# Designing a minibinder against a Bacteroides tetratricopeptide repeat protein

The target is a tetratricopeptide repeat protein from Bacteroides, possibly one domain of it: MRVRHTKLLSLLFSLTTILLHAGEIPTDTLLAHFYNRAANLMEEGHYDEAQRSFDSAFATRNVKHSFMYPILLNEQATLLVYVGKTEEAFAMKKKCAPLPAADK

The starting binder: MPISFEEFVERFKEELKKTPDNEAALKAIEEVLKEKNDDPDEKYRKLLKKLRSAIQSDPEIIMYAQNIRFTALLQ

Modelled complex:
């Protein structure tokens, strides 16, 4: 093979970038990725990194129309409890409850 | 988690009575209970992963589980 590794890696990176921008990745798939990453980081006690993954999830286009949106809000609320921001956690729960199911 | 996984399951099954389409959730519970693991947090995480794989059209059941854990953390 005569193609240098740098050129091949650059081509693969470009193709990956094109696929991401083509709108082929469903919103729910991307949100599940951010959720799983955040949940794993919370398990490991890496709360700042978990928060950044939630921030990426909430910045995703059309997040509020996704099946994952209330699930993300609920898990974000749990992270807020772990970091001692209980009032913000309750505010987050109000956004995701179609009923007051998270009664204190 | 400040409660046992068995206590979590008891509370979760009570919430599942509110929804008629709960068979996938009950099956996921049984699968996790069969596993030889005493860590309630690992069991909870595995249960949620199974629920997300099995139920992708309605977040309500998954939210029941999340709410039970959230409430337990605040006790």
């Amino acid at each position: 093979m005569r193609v240098r590794h740098t050129k091949l890696l650059s081509l693969l990176f470009s193709l990956t970038t094109i696929l991401l921008h083509a709108g082929e990745i469903p919103t729910d798939t991307l949100l599940a990725h951010f959720y799983n990453r955040a949940a794993n980081l919370m398990e490991e006690g890496h709360y700042d990194e978990a928060q950044r993954s939630f921030d990426s999830a909430f910045a995703t286009r059309n997040v509020k129309h996704s099946f994952m949106y209330p699930i993300l809000l609920n898990e974000q609320a749990t992270l807020l409890v772990y970091v001692g921001k209980t009032e913000e956690a309750f505010a987050m729960k109000k956004k995701c409850a179609p009923l007051p199911a998270a009664d204190k | 988690m400040p409660i046992s996984f068995e206590e979590f399951v008891e509370r979760f099954k009570e919430e599942l009575k509110k929804t008629p389409d709960n068979e996938a959730a009950l099956k996921a519970i049984e699968e996790v209970l069969k596993e030889k693991n005493d860590d309630p947090d690992e069991k909870y995480r595995k249960l949620l992963k199974k629920l997300r794989s099995a139920i992708q059209s309605d977040p309500e059941i998954i939210m029941y589980a999340q709410n039970i854990r959230f409430t337990a953390l605040l006790q």

Every structure and binding outcome here is computed rather than measured.

## The binder's fourth helix and its neighbors

Trial 1 changes the binder's Q to N at position 66, N to L at 67 and L to M at 74. Q66 hydrogen-bonds to target N74, E75 and the I71 backbone, N67 to target K93, and L74 rests against target V81 and F90. Relative to the starting design, the predicted interaction is much weaker, with no reliable placement. Shorter asparagine may miss glutamine's partners, and leucine's side chain cannot hydrogen-bond.

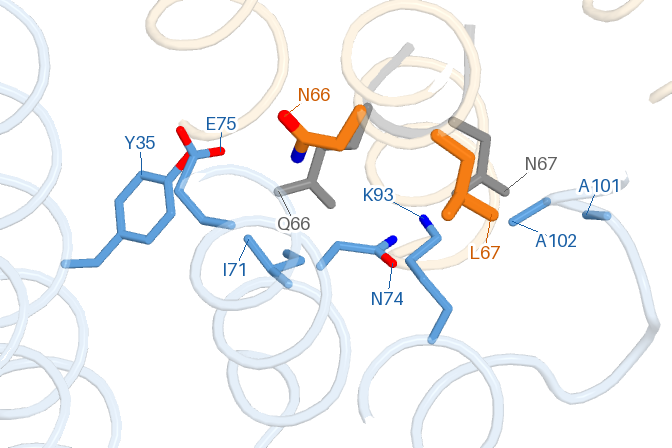
Q to N at 66 and N to L at 67, overlaid on the earlier pose near target I71, N74, E75 and K93, with old side chains gray, new ones orange and target residues blue. In every panel, a dashed line is a polar contact in that particular model; only those that persist from model to model count as bonds in the text.

Trial 2 tries R to A at position 52, N to D at 67 and L to V at 74. R52, on the third helix, touches target Y35 and hydrogen-bonds to N36. Engineered into the starting design, these mutations loosen predicted binding. D67 forms a salt bridge with target K93 and V74 keeps leucine's partners, but A52 loses contact, a plausible cost.

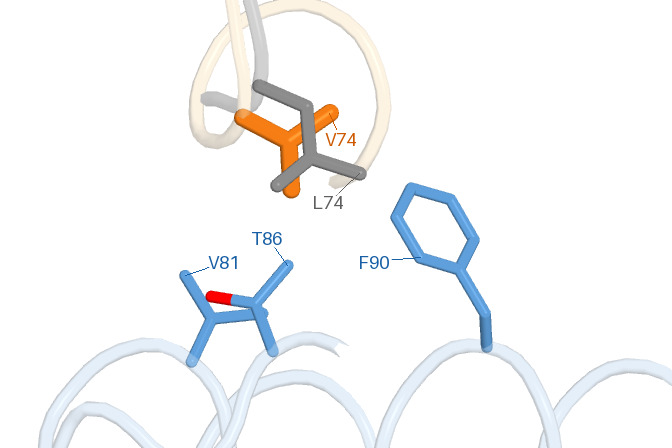
L to V at 74, beside target V81, T86 and F90.

Trial 3 makes P to L at position 59, Q to F at 66 and R to G at 69. P59 lies against target F67, P70 and I71, while R69 hydrogen-bonds to target Y82. The set appears highly detrimental to modelled binding, leaving the pose uncertain. Removing the polar groups at 66 and 69 may be responsible, and glycine can destabilize helices.

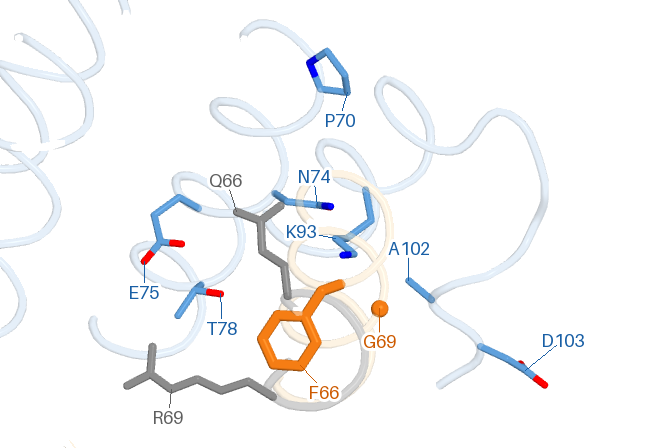
Q to F at 66 and R to G at 69, overlaid on the earlier pose near target N74, E75 and T78.

Trial 4 introduces S to I at position 57, I to L at 62 and F to E at 70. S57 grazes target F67, I62 contacts target I71, and F70 nestles among target A77, T78, V81, A89, F90 and K93. With these applied, predicted binding is greatly reduced, and no convincing complex emerges. Glutamate probably suits this largely nonpolar pocket poorly.

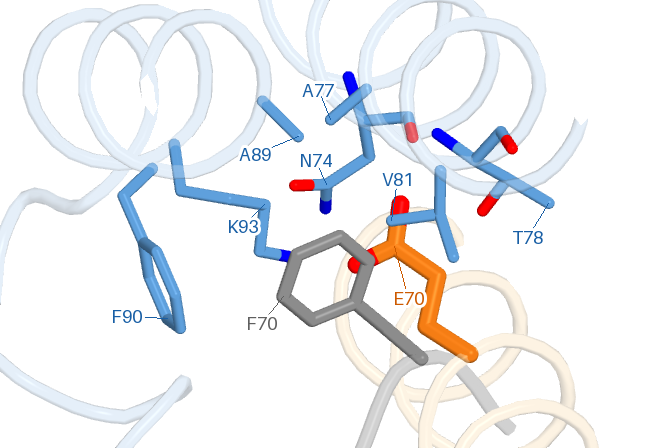
F to E at 70, overlaid on the earlier pose among target A77, V81, F90 and K93.

## Around target E43, F67 and E75

Trial 5 changes R to K at position 45, Q to L at 56 and Y to A at 64. R45 forms a salt bridge with target E43, Q56 brushes target F67, and Y64 has no lasting contact. The predicted interaction becomes stronger, and this design becomes the current lead.

L56 now lies against target A32 and F67, while A64 stays clear. The pose shifts: K45 still touches target E43, but K49 supplies the salt bridge. R52 gains target A39 and moves its hydrogen bond from N36 to N40, and P59 leaves target P70 and I71. Leucine's nonpolar fit plausibly helps, though no mutation is tested alone.

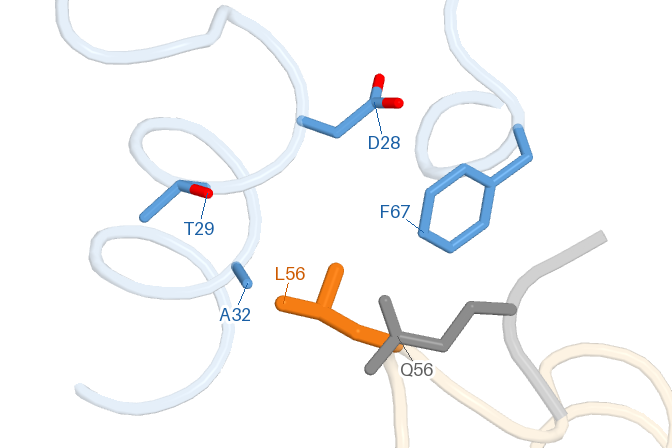
Q to L at 56, beside target D28, T29, A32 and F67.

Trial 6 tries K to R at position 49, M to L at 63 and R to E at 69. In the current lead, K49 pairs with target E43, M63 covers target P70 and I71, and R69 bridges to target E75 while touching T78. These mutations sharply loosen predicted binding, with no dependable pose. Glutamate at 69 would face another negative charge, suggesting repulsion.

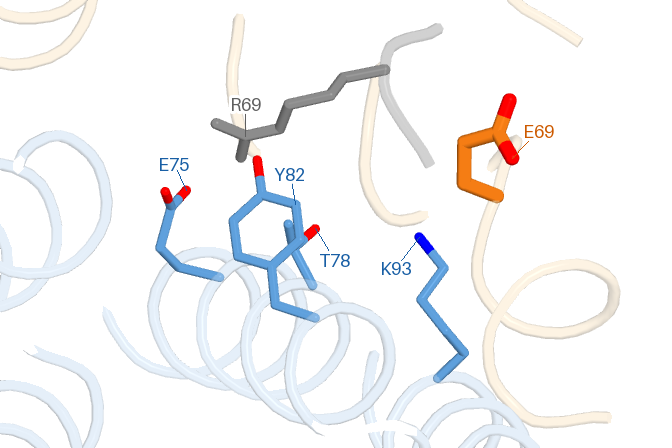
R to E at 69, overlaid on the earlier pose near target E75, T78 and Y82.

Trial 7 combines D to T at position 39, R to E at 69 and L to T at 74. D39 is a loop residue off the interface, R69 pairs with target E75, and L74 meets target V81 and F90. The combination appears strongly detrimental to computed binding. The binder docks differently, with E69 and T74 disengaged and T39 skimming target K7. Charge reversal is again a suspect.

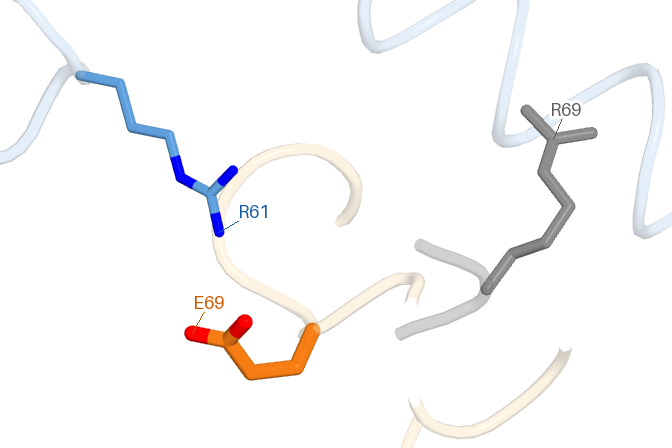
R to E at 69, with the old binder overlaid on the new pose near target R61.

## Nonpolar patches and their polar edges

Trial 8 makes L to I at position 56, I to K at 62 and F to Y at 70. L56 contacts target A32 and F67, I62 lightly touches target Y35 and I71, and F70 fills the pocket by target F90. Binding is expected to be much reduced, and the placement is unreliable. A new charge and a hydroxyl may both sit badly against nonpolar surfaces.

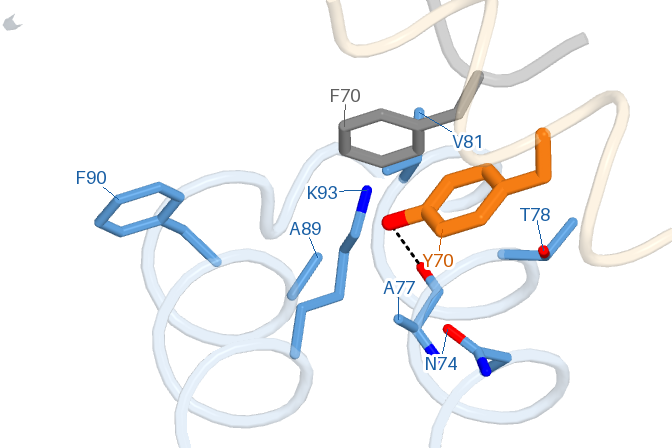
F to Y at 70, among target A77, V81, A89, F90 and K93.

Trial 9 changes L to F at position 48, R to Q at 52 and L to W at 73. L48 grazes target E43, and L73 leans on target Y82. R52 runs along target Y35, N36 and A39 to bond with N40 and E43. Relative to the current lead, the predicted interaction is far weaker, without a credible pose. Glutamine cannot form a salt bridge, and the larger rings may crowd the interface.

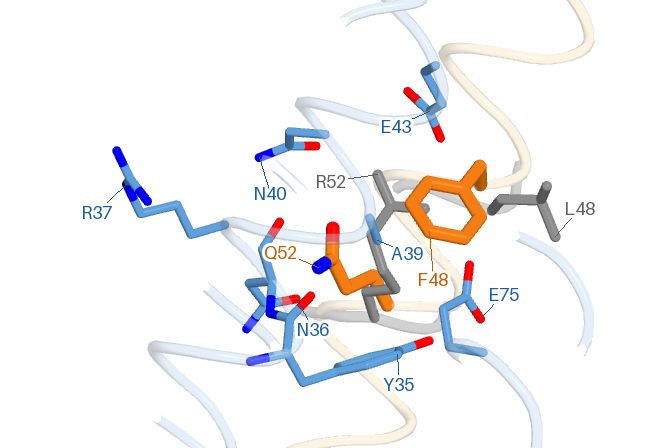
R to Q at 52 and L to F at 48, overlaid on the earlier pose near target Y35, N40 and E43.

Trial 10 tries A to M at position 65, N to D at 67 and L to T at 74. A65 has no regular partner, N67 hydrogen-bonds to target K93, and L74 meets target V81 and F90. These mutations greatly loosen modelled binding. M65 stays clear, T74 keeps leucine's partners, and D67 bonds with target N74 and K93. R52 loses its salt bridge to target E43, but the contacts hardly explain so large a drop.

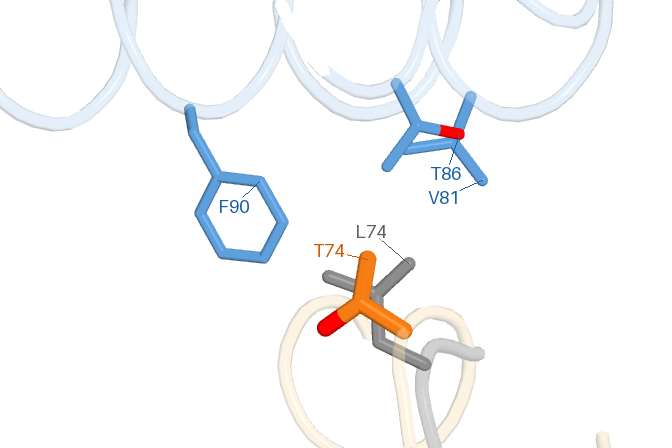
L to T at 74, beside target V81, T86 and F90.

Trial 11 introduces K to I at position 49, R to D at 52 and R to K at 69. K49 and R52 pair with target E43, and R69 with target E75. The set appears very detrimental to predicted binding, and no trustworthy pose results. Replacing the positive charges facing E43 with a neutral and a negative side chain likely hurts.

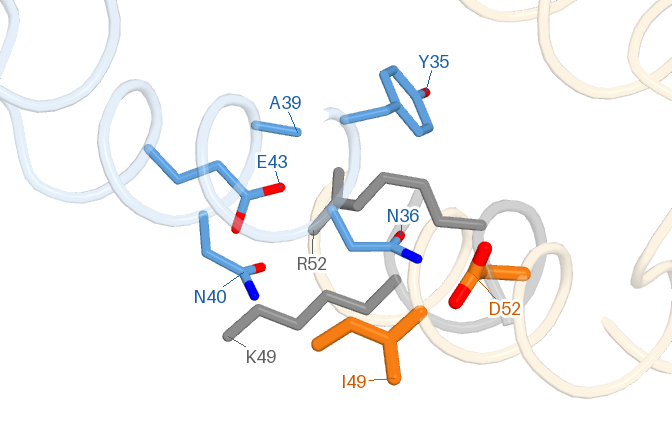
R to D at 52 and K to I at 49, overlaid on the earlier pose near target N40 and E43.

Trial 12 makes R to V at position 52, P to M at 59 and R to T at 69. The arginines reach target E43 and E75 respectively, and P59 touches target F67. With these applied, predicted binding falls steeply, and the docking is uncertain. Short, uncharged side chains presumably cannot replace either salt bridge.

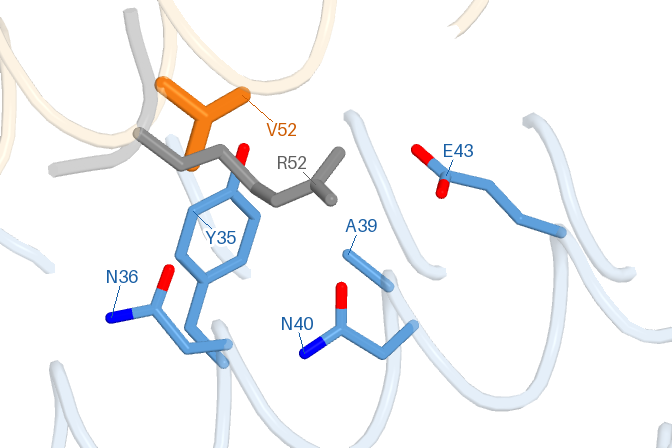
R to V at 52, overlaid on the earlier pose near target Y35, A39, N40 and E43.

Trial 13 changes I to F at position 55, I to V at 62 and L to K at 73. I55 fits against target Y35, M68 and I71, I62 skims target Y35 and I71, and L73 contacts target Y82. The computed interaction is much weaker. V62 meets target I71 and K73 meets target V81 and Y82, but F55 only brushes target F67. K49 loses its salt bridge, R52 trades target A39 and N40 for N36, and binder D41 approaches the like-charged target E43. The ring may be too bulky for isoleucine's niche.

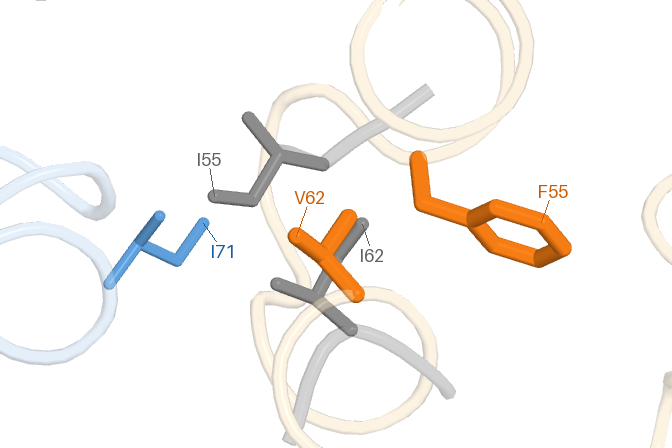
I to F at 55 and I to V at 62, with the old binder overlaid on the new pose near target I71.

Trial 14 tries R to Q at position 52, Q to R at 66 and F to Y at 70. The original residues engage the target around E43, N74 and F90 respectively. These mutations severely loosen predicted binding, with no settled placement. Each alters a well-connected residue, so any could be responsible.

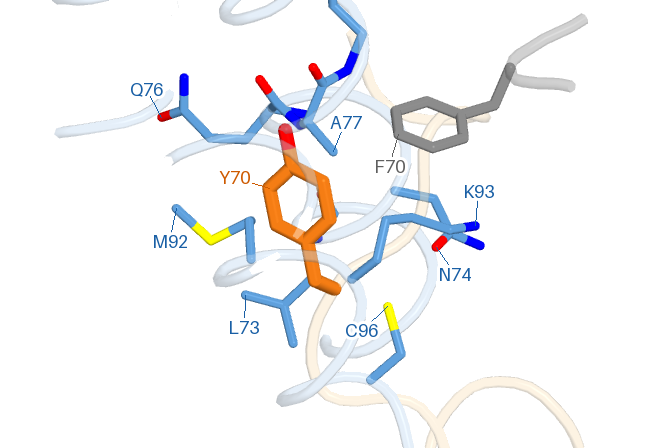
F to Y at 70, overlaid on the earlier pose near target N74, A77, T78 and K93.

## The interface rim and nearby loops

Trial 15 combines E to M at position 35, A to L at 72 and L to T at 74. Neither E35, in a loop, nor A72 holds the target, while L74 meets target V81 and F90. The combination appears beneficial to predicted binding and becomes the current lead. M35 and L72 stay off the interface and T74 keeps the same partners, so contacts do not explain the gain. Threonine also featured in trials 7 and 10, which cautions against judging one mutation by its group's result.

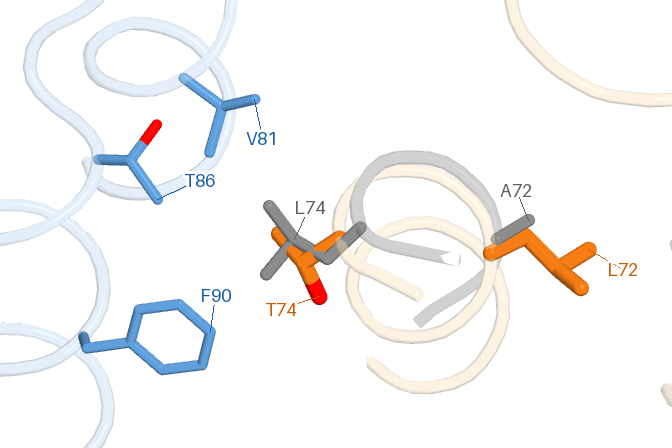
L to T at 74 and A to L at 72, with target V81, T86 and F90.

Trial 16 makes M to L at position 63, A to M at 65 and N to D at 67. M63 covers target P70 and I71, A65 is free, and N67 hydrogen-bonds to target K93. Binding is expected to be greatly reduced. L63 keeps methionine's partners, M65 stays free, and D67 bridges to K93. I62 gains target I71 and R52 gains target N36, but R69 abandons target E75 and T78 for Y82, which may contribute to the loss.

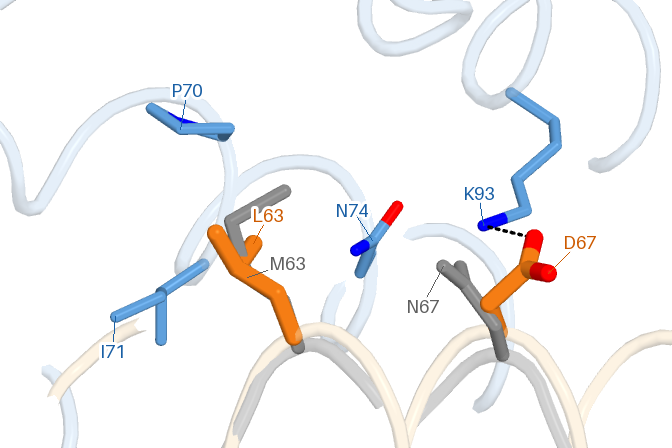
M to L at 63 and N to D at 67, near target P70, I71, N74 and K93.

Trial 17 changes I to V at position 3, K to R at 49 and S to G at 57. Of these, only K49 consistently touches the target, at E43. Relative to the current lead, the predicted interaction is far weaker. R49 keeps that salt bridge, K45 gains target M42 and Y82, and R52 gains target N36. However, R52 and R69 lose their salt bridges. Arginine at 49 may compete with R52, and glycine may destabilize the third helix.

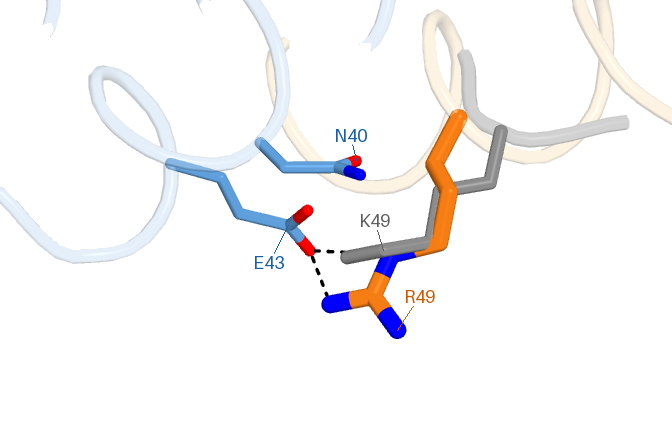
K to R at 49, beside target N40 and E43.

## What this target wants

The best design comes from trial 15 and retains the mutations of trial 5. It has a confidently modelled interface and is predicted to bind far better than the start: MPISFEEFVERFKEELKKTPDNEAALKAIEEVLKMKNDDPDEKYKKLLKKLRSAILSDPEIIMAAQNIRFTLLTQ

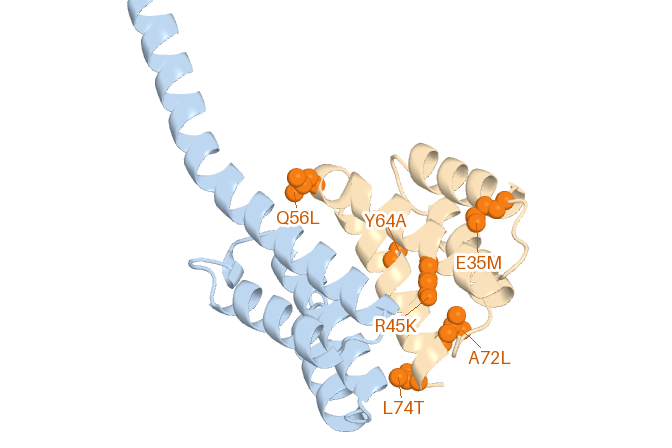
The final complex, with the target pale blue, the binder pale orange and changed side chains as orange spheres.

The predictions favor positive binder residues facing the target's acids: K49 and R52 at E43, with K45 alongside, and R69 at E75. They favor neutral hydrogen bonders between the nonpolar patches, with Q66 at target I71, N74 and E75, and N67 at target K93.

Nonpolar binder residues carry most of the rest. I55, L56, P59 and M63 cover the patch around target Y35, F67 and I71, F70 fills the pocket by target A77, V81 and F90, and L73 meets target Y82. Position 74 accepts leucine or threonine.

Designs fare worse when they replace R52, Q66, R69 or F70, swap K49 even for arginine, enlarge I55 or put aspartate at 67, despite its salt bridge. Because mutations are always tested in groups, these preferences remain inferences.